# Side-chain swaps in a minibinder against a DRTGG domain

The target is a DRTGG domain-containing protein from Thermotogota, possibly a single domain of it: MKLSEILQELKATVLANPHLVDQLEFEYVAASDLMSDVLAIARPNMLLLTGLSTPQVVRTADVVGLKAVVITRRDVVPEETIKLAQACGIVLAVTKMTMFEACGRLYCKRLKPIWEV

The starting design is a 64-residue minibinder: GPPLDVSIDGDRVTLVPKRPEELTPAIRRRLKMFALMYREDRGMTDDEIKAAVVRIFERLVAAQ

Predicted starting complex, target first:
């Protein structure tokens, strides 16, 4: 699924690297506020949904090779987090949508979970 | 034996692979960050963290 379509589905606003959006597609989505789980499970072509807005989200994404992060339930994010996303080449976006609704919408669009049984 | 020896001493995480070529710089950074974060997340013991690091290493190597 193209990132541009994902961002539209989530009513998301891009805060960092909007020029990279049209280059990105995702097959998998993980939703977590526990960055150690992201470090354990992250796969190529994974989008991260998180309620956290600290720079550690971006550091985690960078270490595991993620290209985009959507922060849920917010409209503002610390400038340090935005600057780090810019420096790492990571698309950072926000939505006011809750985590559950964001997950539900993307699941209904057939994006795959990481923890398939 | 295990494909990766893990030792944790405070904030010092040491990773010694059985096959050095399997522990790339990217995998090393990821596993060290995991080991340090996971201690704080759930109060896991060092032995539980080491076991998890080995499992993640095996998965990442298999995916290469």
């Amino acid at each position: 699924m193209k990132l541009s379509e994902i961002l539209q589905e989530l009513k998301a606003t891009v805060l960092a690297n909007p020029h990279l959006v049209d280059q990105l597609e995702f097959e998998y989505v993980a939703a977590s506020d526990l960055m150690s789980d992201v470090l354990a499970i992250a796969r190529p072509n994974m989008l991260l949904l998180t309620g956290l807005s600290t720079p550690q989200v971006v550091r985690t994404a960078d270490v595991v090779g993620l290209k985009a992060v959507v922060i849920t339930r917010r409209d503002v994010v610390p400038e340090e987090t935005i600057k780090l996303a810019q420096a790492c080449g990571i698309v950072l976006a926000v939505t006011k949508m809750t985590m559950f609704e964001a997950c539900g919408r993307l699941y209904c669009k057939r994006l795959k979970p990481i923890w398939e049984v | 034996g295990p494909p990766l020896d893990v030792s944790i001493d405070g904030d010092r995480v040491t990773l010694v692979p059985k096959r050095p070529e399997e522990l790339t710089p990217a995998i090393r950074r990821r596993l060290k960050m995991f080991a340090l974060m996971y201690r704080e997340d759930r109060g896991m013991t060092d032995d539980e963290i080491k076991a998890a690091v080995v499992r993640i290493f095996e998965r990442l190597v298999a995916a290469q």

The site is mostly helical. One stretch of the target runs from D33 to A42 and includes S36, L39 and A40, while a second supplies Q56, R59, T60, D62, V63 and V64. The binder faces it with R30, M33, F34, M37, Y38 and D41 from helix 1, plus I56 and R59 from helix 2. Nothing here has been tested at the bench; the structures and all effects on binding are computed.

## The face of helix 1

Trial 1 is R30Y. Binder R30 hydrogen-bonds to the backbone of target L39 and A42 and lies against L39, V63 and V64. Predicted affinity is far lower than for the start, and the variant has no reliable bound structure. Tyrosine offers nonpolar surface, but probably cannot reproduce the way arginine donates hydrogen bonds to backbone carbonyls.

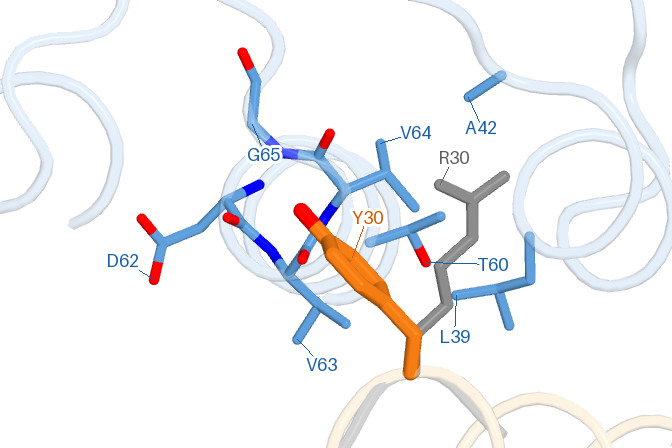
R30Y laid onto the earlier pose, with the old side chain in gray, the new one in orange, and target residues including L39, A42, V63 and V64 in blue. In every panel, a dashed line is a polar contact in that particular model; some don't hold up in repeat predictions, and the text doesn't count them.

Trial 2 combines two swaps, F34E/D41Y. Binder F34 covers target S36, L39 and A40, while D41 touches target L34 and hydrogen-bonds to S36. The calculation strongly disfavors the pair and finds no convincing placement. A charge on a largely nonpolar patch and the loss of a carboxylate could each hurt, and their effects cannot be separated here.

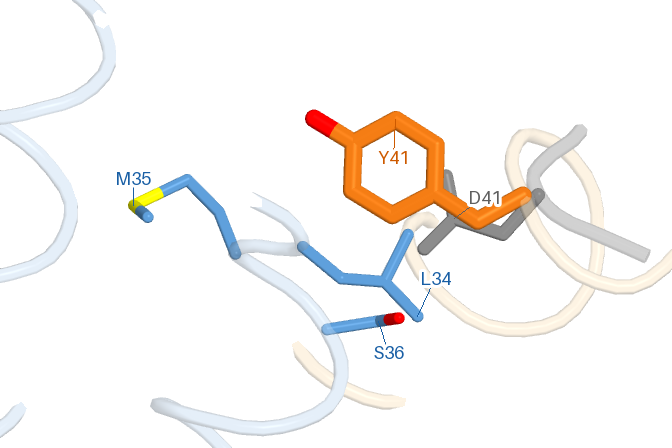
D41Y overlaid on the earlier pose beside target L34, M35 and S36.

Trial 3, R30V, puts a small, branched residue in place of the arginine that reaches the backbone of target L39 and A42. Predicted affinity falls steeply, and the binding mode becomes uncertain. Valine has no side-chain hydrogen-bond donor and is likely too short to span the same surface.

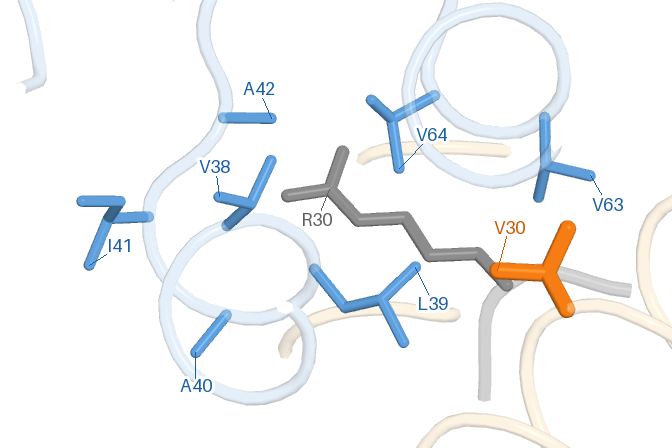
R30V with nearby target residues, including L39, A42, V63 and V64.

Trial 4 is Y38L, at a binder position that rests against target S36. The swap is strongly favored by the calculation and becomes the running best. Leucine keeps the S36 contact, and neighboring binder M37 now also meets target S36 and L39, although binder R59 loses its hydrogen bond to the backbone of target A40. A plausible reading is that the smaller side chain lets helix 1 settle more snugly.

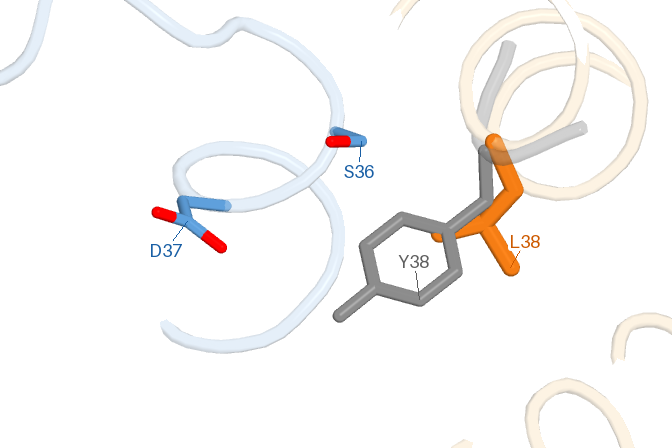
Y38L next to target S36 and D37.

## Around target L39 and S36

Trial 5 adds F34W to the design carrying L38, enlarging the ring that sits over target S36, L39 and A40. Predicted affinity is much lower, and no dependable complex emerges. The indole may simply be too bulky for the space between the helices.

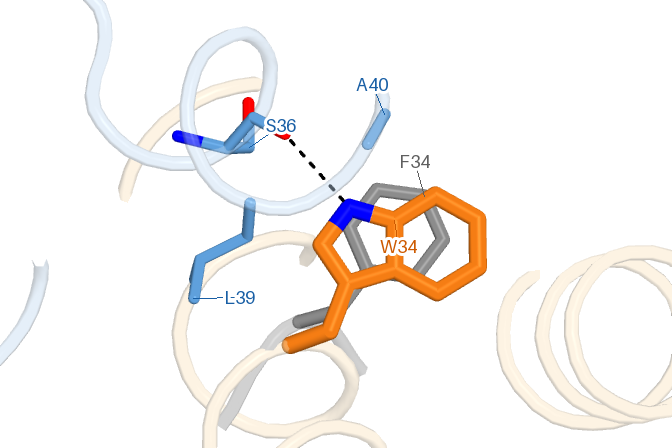
F34W facing target S36, L39 and A40.

Trial 6, R30T, returns to the arginine that bridges the target's L39 and A42 backbone and its V63/V64 surface. The calculation disfavors it heavily and cannot place the binder with confidence. Threonine can donate a hydrogen bond, but its hydroxyl presumably sits too near the helix to reach these partners.

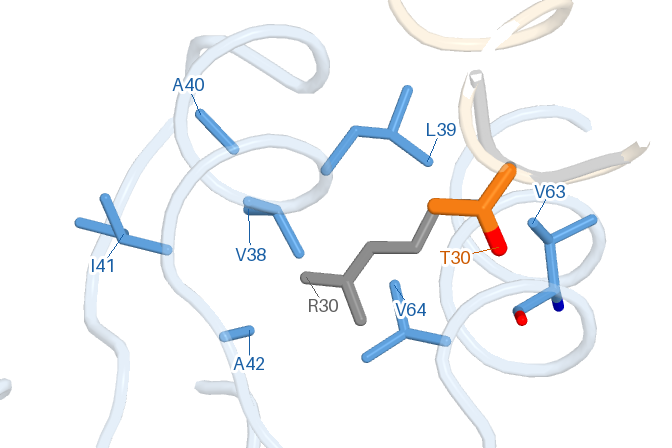
R30T set onto the earlier pose near target L39, A42, V63 and V64.

Trial 7 is R30K/D41A. Binder R30 bonds to the backbone of target L39 and A42, and in the running best D41 touches target L34 and S36, hydrogen-bonding to both the backbone and side chain of S36. Predicted affinity drops sharply, with no trustworthy pose. Lysine keeps the charge without arginine's forked set of donors, and alanine removes the acceptor altogether. Either could be responsible, so lysine alone remains untested.

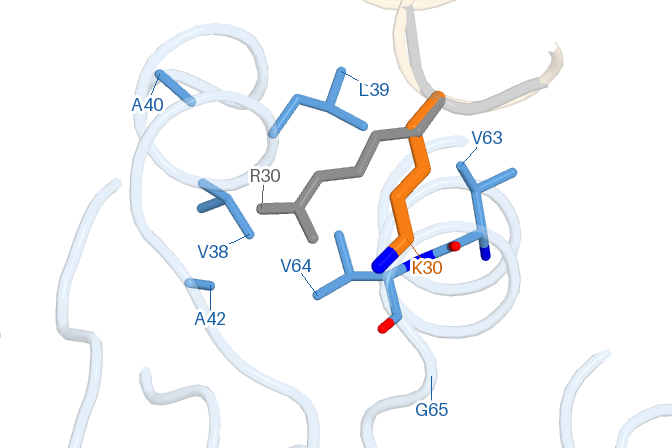
R30K placed on the earlier pose among target L39, A42, V63 and V64.

Trial 8, D41F, changes only the aspartate that bonds to target S36. It is strongly disfavored by the calculation, which leaves the docking unresolved. Target L34 and M35 make the neighborhood look hydrophobic, but a phenyl ring would likely leave the polar groups of S36 without a partner.

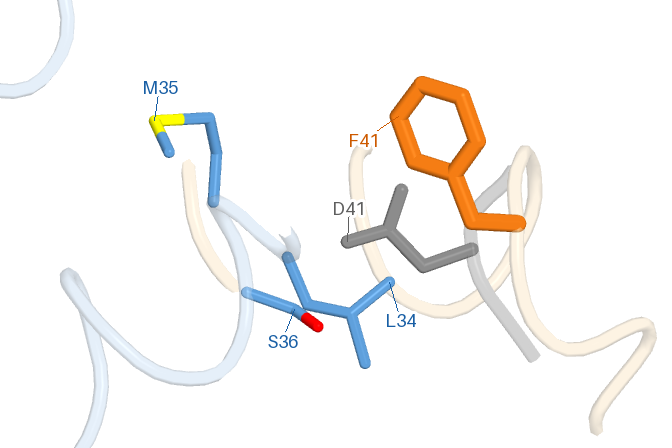
D41F superimposed on the earlier pose by target L34, M35 and S36.

Trial 9 tries D41V at the same contact with target L34 and S36. Predicted affinity is again far below that of the running best, and no clear bound arrangement is found. With a small and a large hydrophobe faring alike, lost hydrogen bonding is a likelier cause than size.

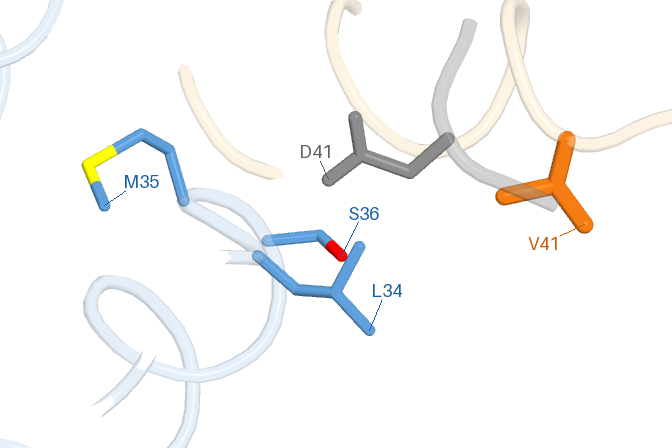
D41V on the earlier pose, with target L34, M35 and S36.

Trial 10 repeats R30V, now with binder L38 present, replacing the arginine that contacts target L39, A42, V63 and V64. The calculation disfavors it by a wide margin and gives no credible pose. The gain at position 38 apparently cannot make up for the arginine.

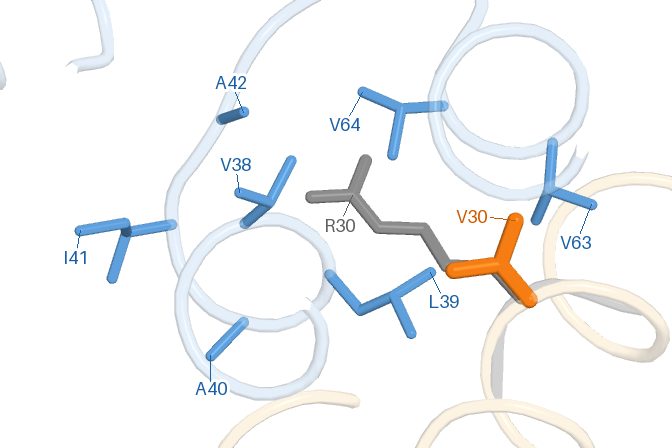
R30V mapped onto the earlier pose alongside target L39, A42, V63 and V64.

## The middle of the interface and helix 2

Trial 11 is F34L/R59M. Binder F34 lies over target S36, L39 and A40, whereas binder R59 now only grazes target I41. Predicted affinity is far lower, and the complex is too uncertain to read contacts from. Losing the ring's packing is one possible cause, but removing the charge on helix 2 may matter too, and neither swap is tested alone.

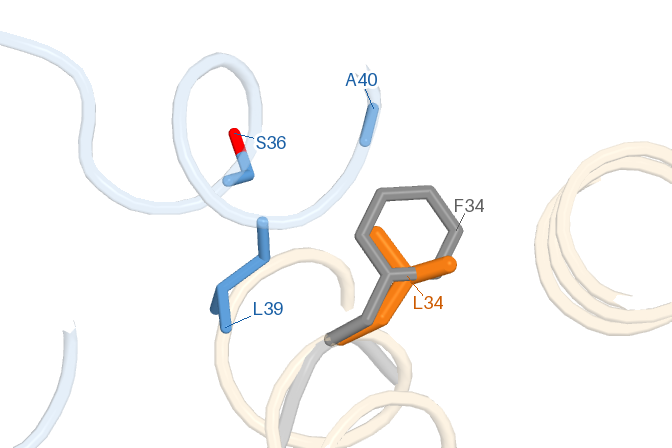
F34L laid over the earlier pose against target S36, L39 and A40.

Trial 12 is M33I/I56V. Binder M33 contacts the target's L39, R59 and V63, and binder I56 touches target A40. The calculation disfavors the pair, though less severely than the previous one. I33 keeps target L39 and V63 but no longer reaches R59, while V56 still meets A40. The shorter reach or isoleucine's β-branching, which suits a helix less well, may contribute, but the blame cannot be assigned to one swap.

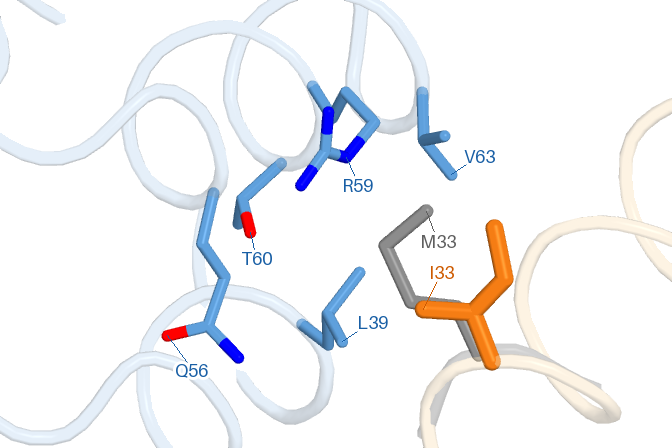
M33I with target L39, Q56, R59, T60 and V63.

Trial 13 is F34M/I56V, changing the ring over target S36, L39 and A40 together with the isoleucine beside A40. Predicted affinity is higher, and both swaps join Y38L in the running best. M34 and V56 touch the same target residues as their predecessors, and a salt bridge between binder R29 and target D62 is lost, so the contacts do not explain the gain. Flexible methionine may fit the patch more comfortably, though V56 could share the credit.

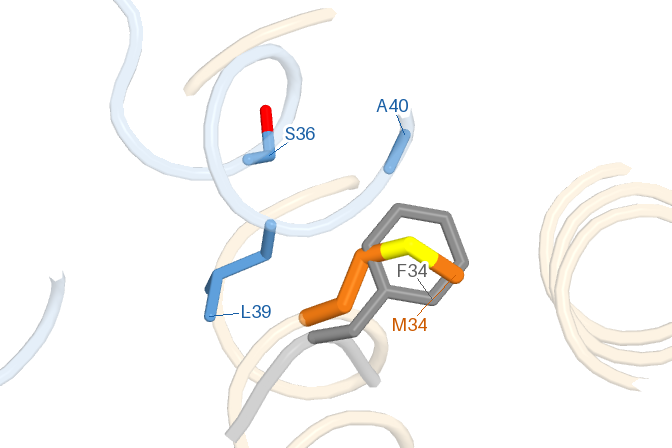
F34M across from target S36, L39 and A40.

## Target M35, S36 and the adjoining nonpolar surface

Trial 14, D41E, adds a methylene to the acid that touches target L34 and bonds to S36. It is favored by the calculation and carried forward. E41 keeps the hydrogen bonds to the S36 backbone and side chain, also bonds to the backbone of target M35, and lies against target L34 and M35. Binder R29 regains its salt bridge to target D62, while binder M34 loses touch with target S36 and binder M37 with target M35. Backbone NH groups at the start of a helix are natural partners for a carboxylate, and the longer side chain probably reaches them better.

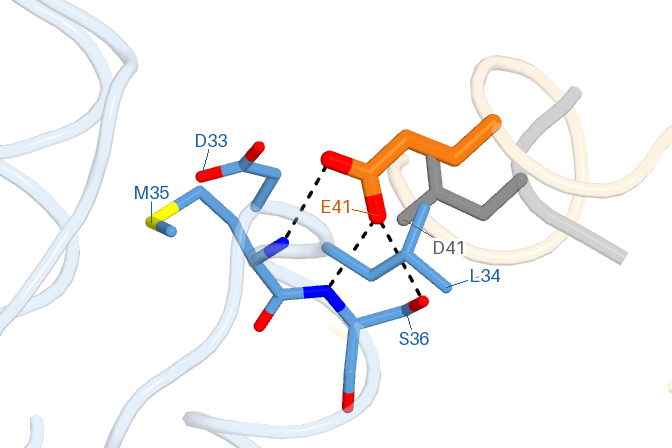
D41E beside target D33, L34, M35 and S36.

Trial 15, E41F, exchanges the glutamate bonded to target M35 and S36 for an aromatic ring. Predicted affinity plunges, and the binder has no well-defined placement. This echoes D41F and suggests that nonpolar bulk cannot stand in for a hydrogen-bond acceptor here.

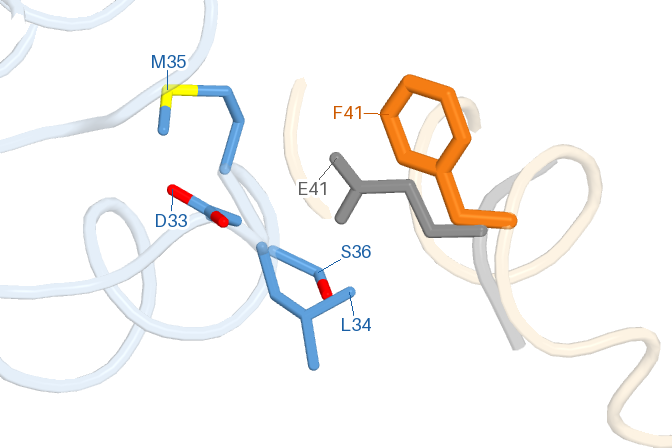
E41F overlaid on the earlier pose near target D33, L34, M35 and S36.

Trial 16 is M33L/M34L. Binder M33 contacts target L39, R59 and V63, and M34 contacts target L39 and A40. Predicted affinity is essentially unchanged, so the running best keeps both methionines. Binder L33 gives up target R59, binder L34 trades A40 for S36, and binder M37 regains target M35. Leucine is thus tolerated at both positions in this combination. That cautions against blaming trial 11 on F34L alone, or trial 12 solely on the lost contact with target R59.

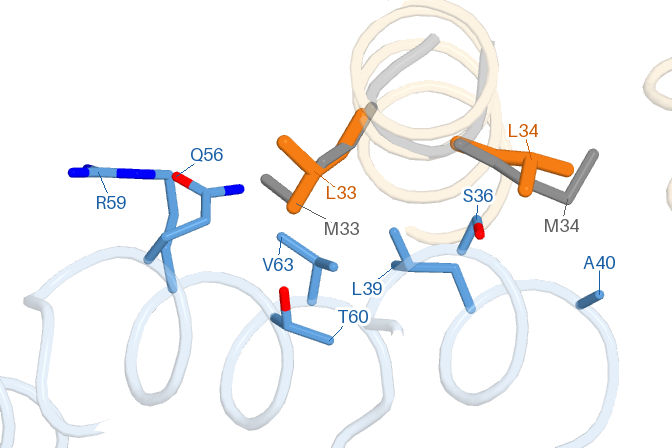
M33L/M34L with target residues including S36, L39, A40, R59 and V63.

## What the target wants from a binder

The best design overall carries F34M/Y38L/D41E/I56V, with a confidently modelled interface and far higher predicted affinity than the start: GPPLDVSIDGDRVTLVPKRPEELTPAIRRRLKMMALMLREERGMTDDEIKAAVVRVFERLVAAQ

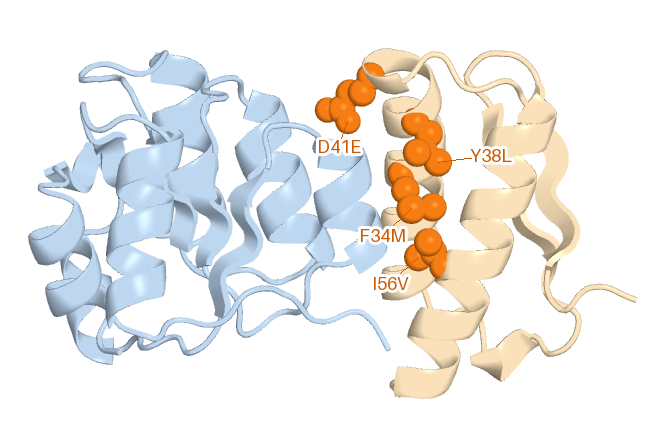
The whole final complex, with the target in pale blue, the binder in pale orange and side chains that differ from the start as orange spheres.

The predictions favor a helix with a polar anchor toward each end of its binding face. At binder position 30 they favor arginine, which bonds to the backbone of target L39 and A42 while lying along V63 and V64. At position 41 they favor a carboxylate, preferably glutamate, directed at target M35 and S36.

Between the anchors, the predictions favor medium-sized nonpolar side chains around target S36, L39 and A40: methionine at 33 and 34, where a pair of leucines does about as well, and leucine over tyrosine at 38. Binder M37 and V56 complete this surface, and binder R29 and R42 form salt bridges with target D62 and D37 respectively, though no trial isolates their contributions.

The swaps to avoid, according to the calculation, are tyrosine, valine or threonine at 30, hydrophobic residues at 41 and tryptophan at 34. Lysine at 30, isoleucine at 33, glutamate at 34 and methionine at binder position 59 are also suspect, but each is disfavored only alongside a second swap.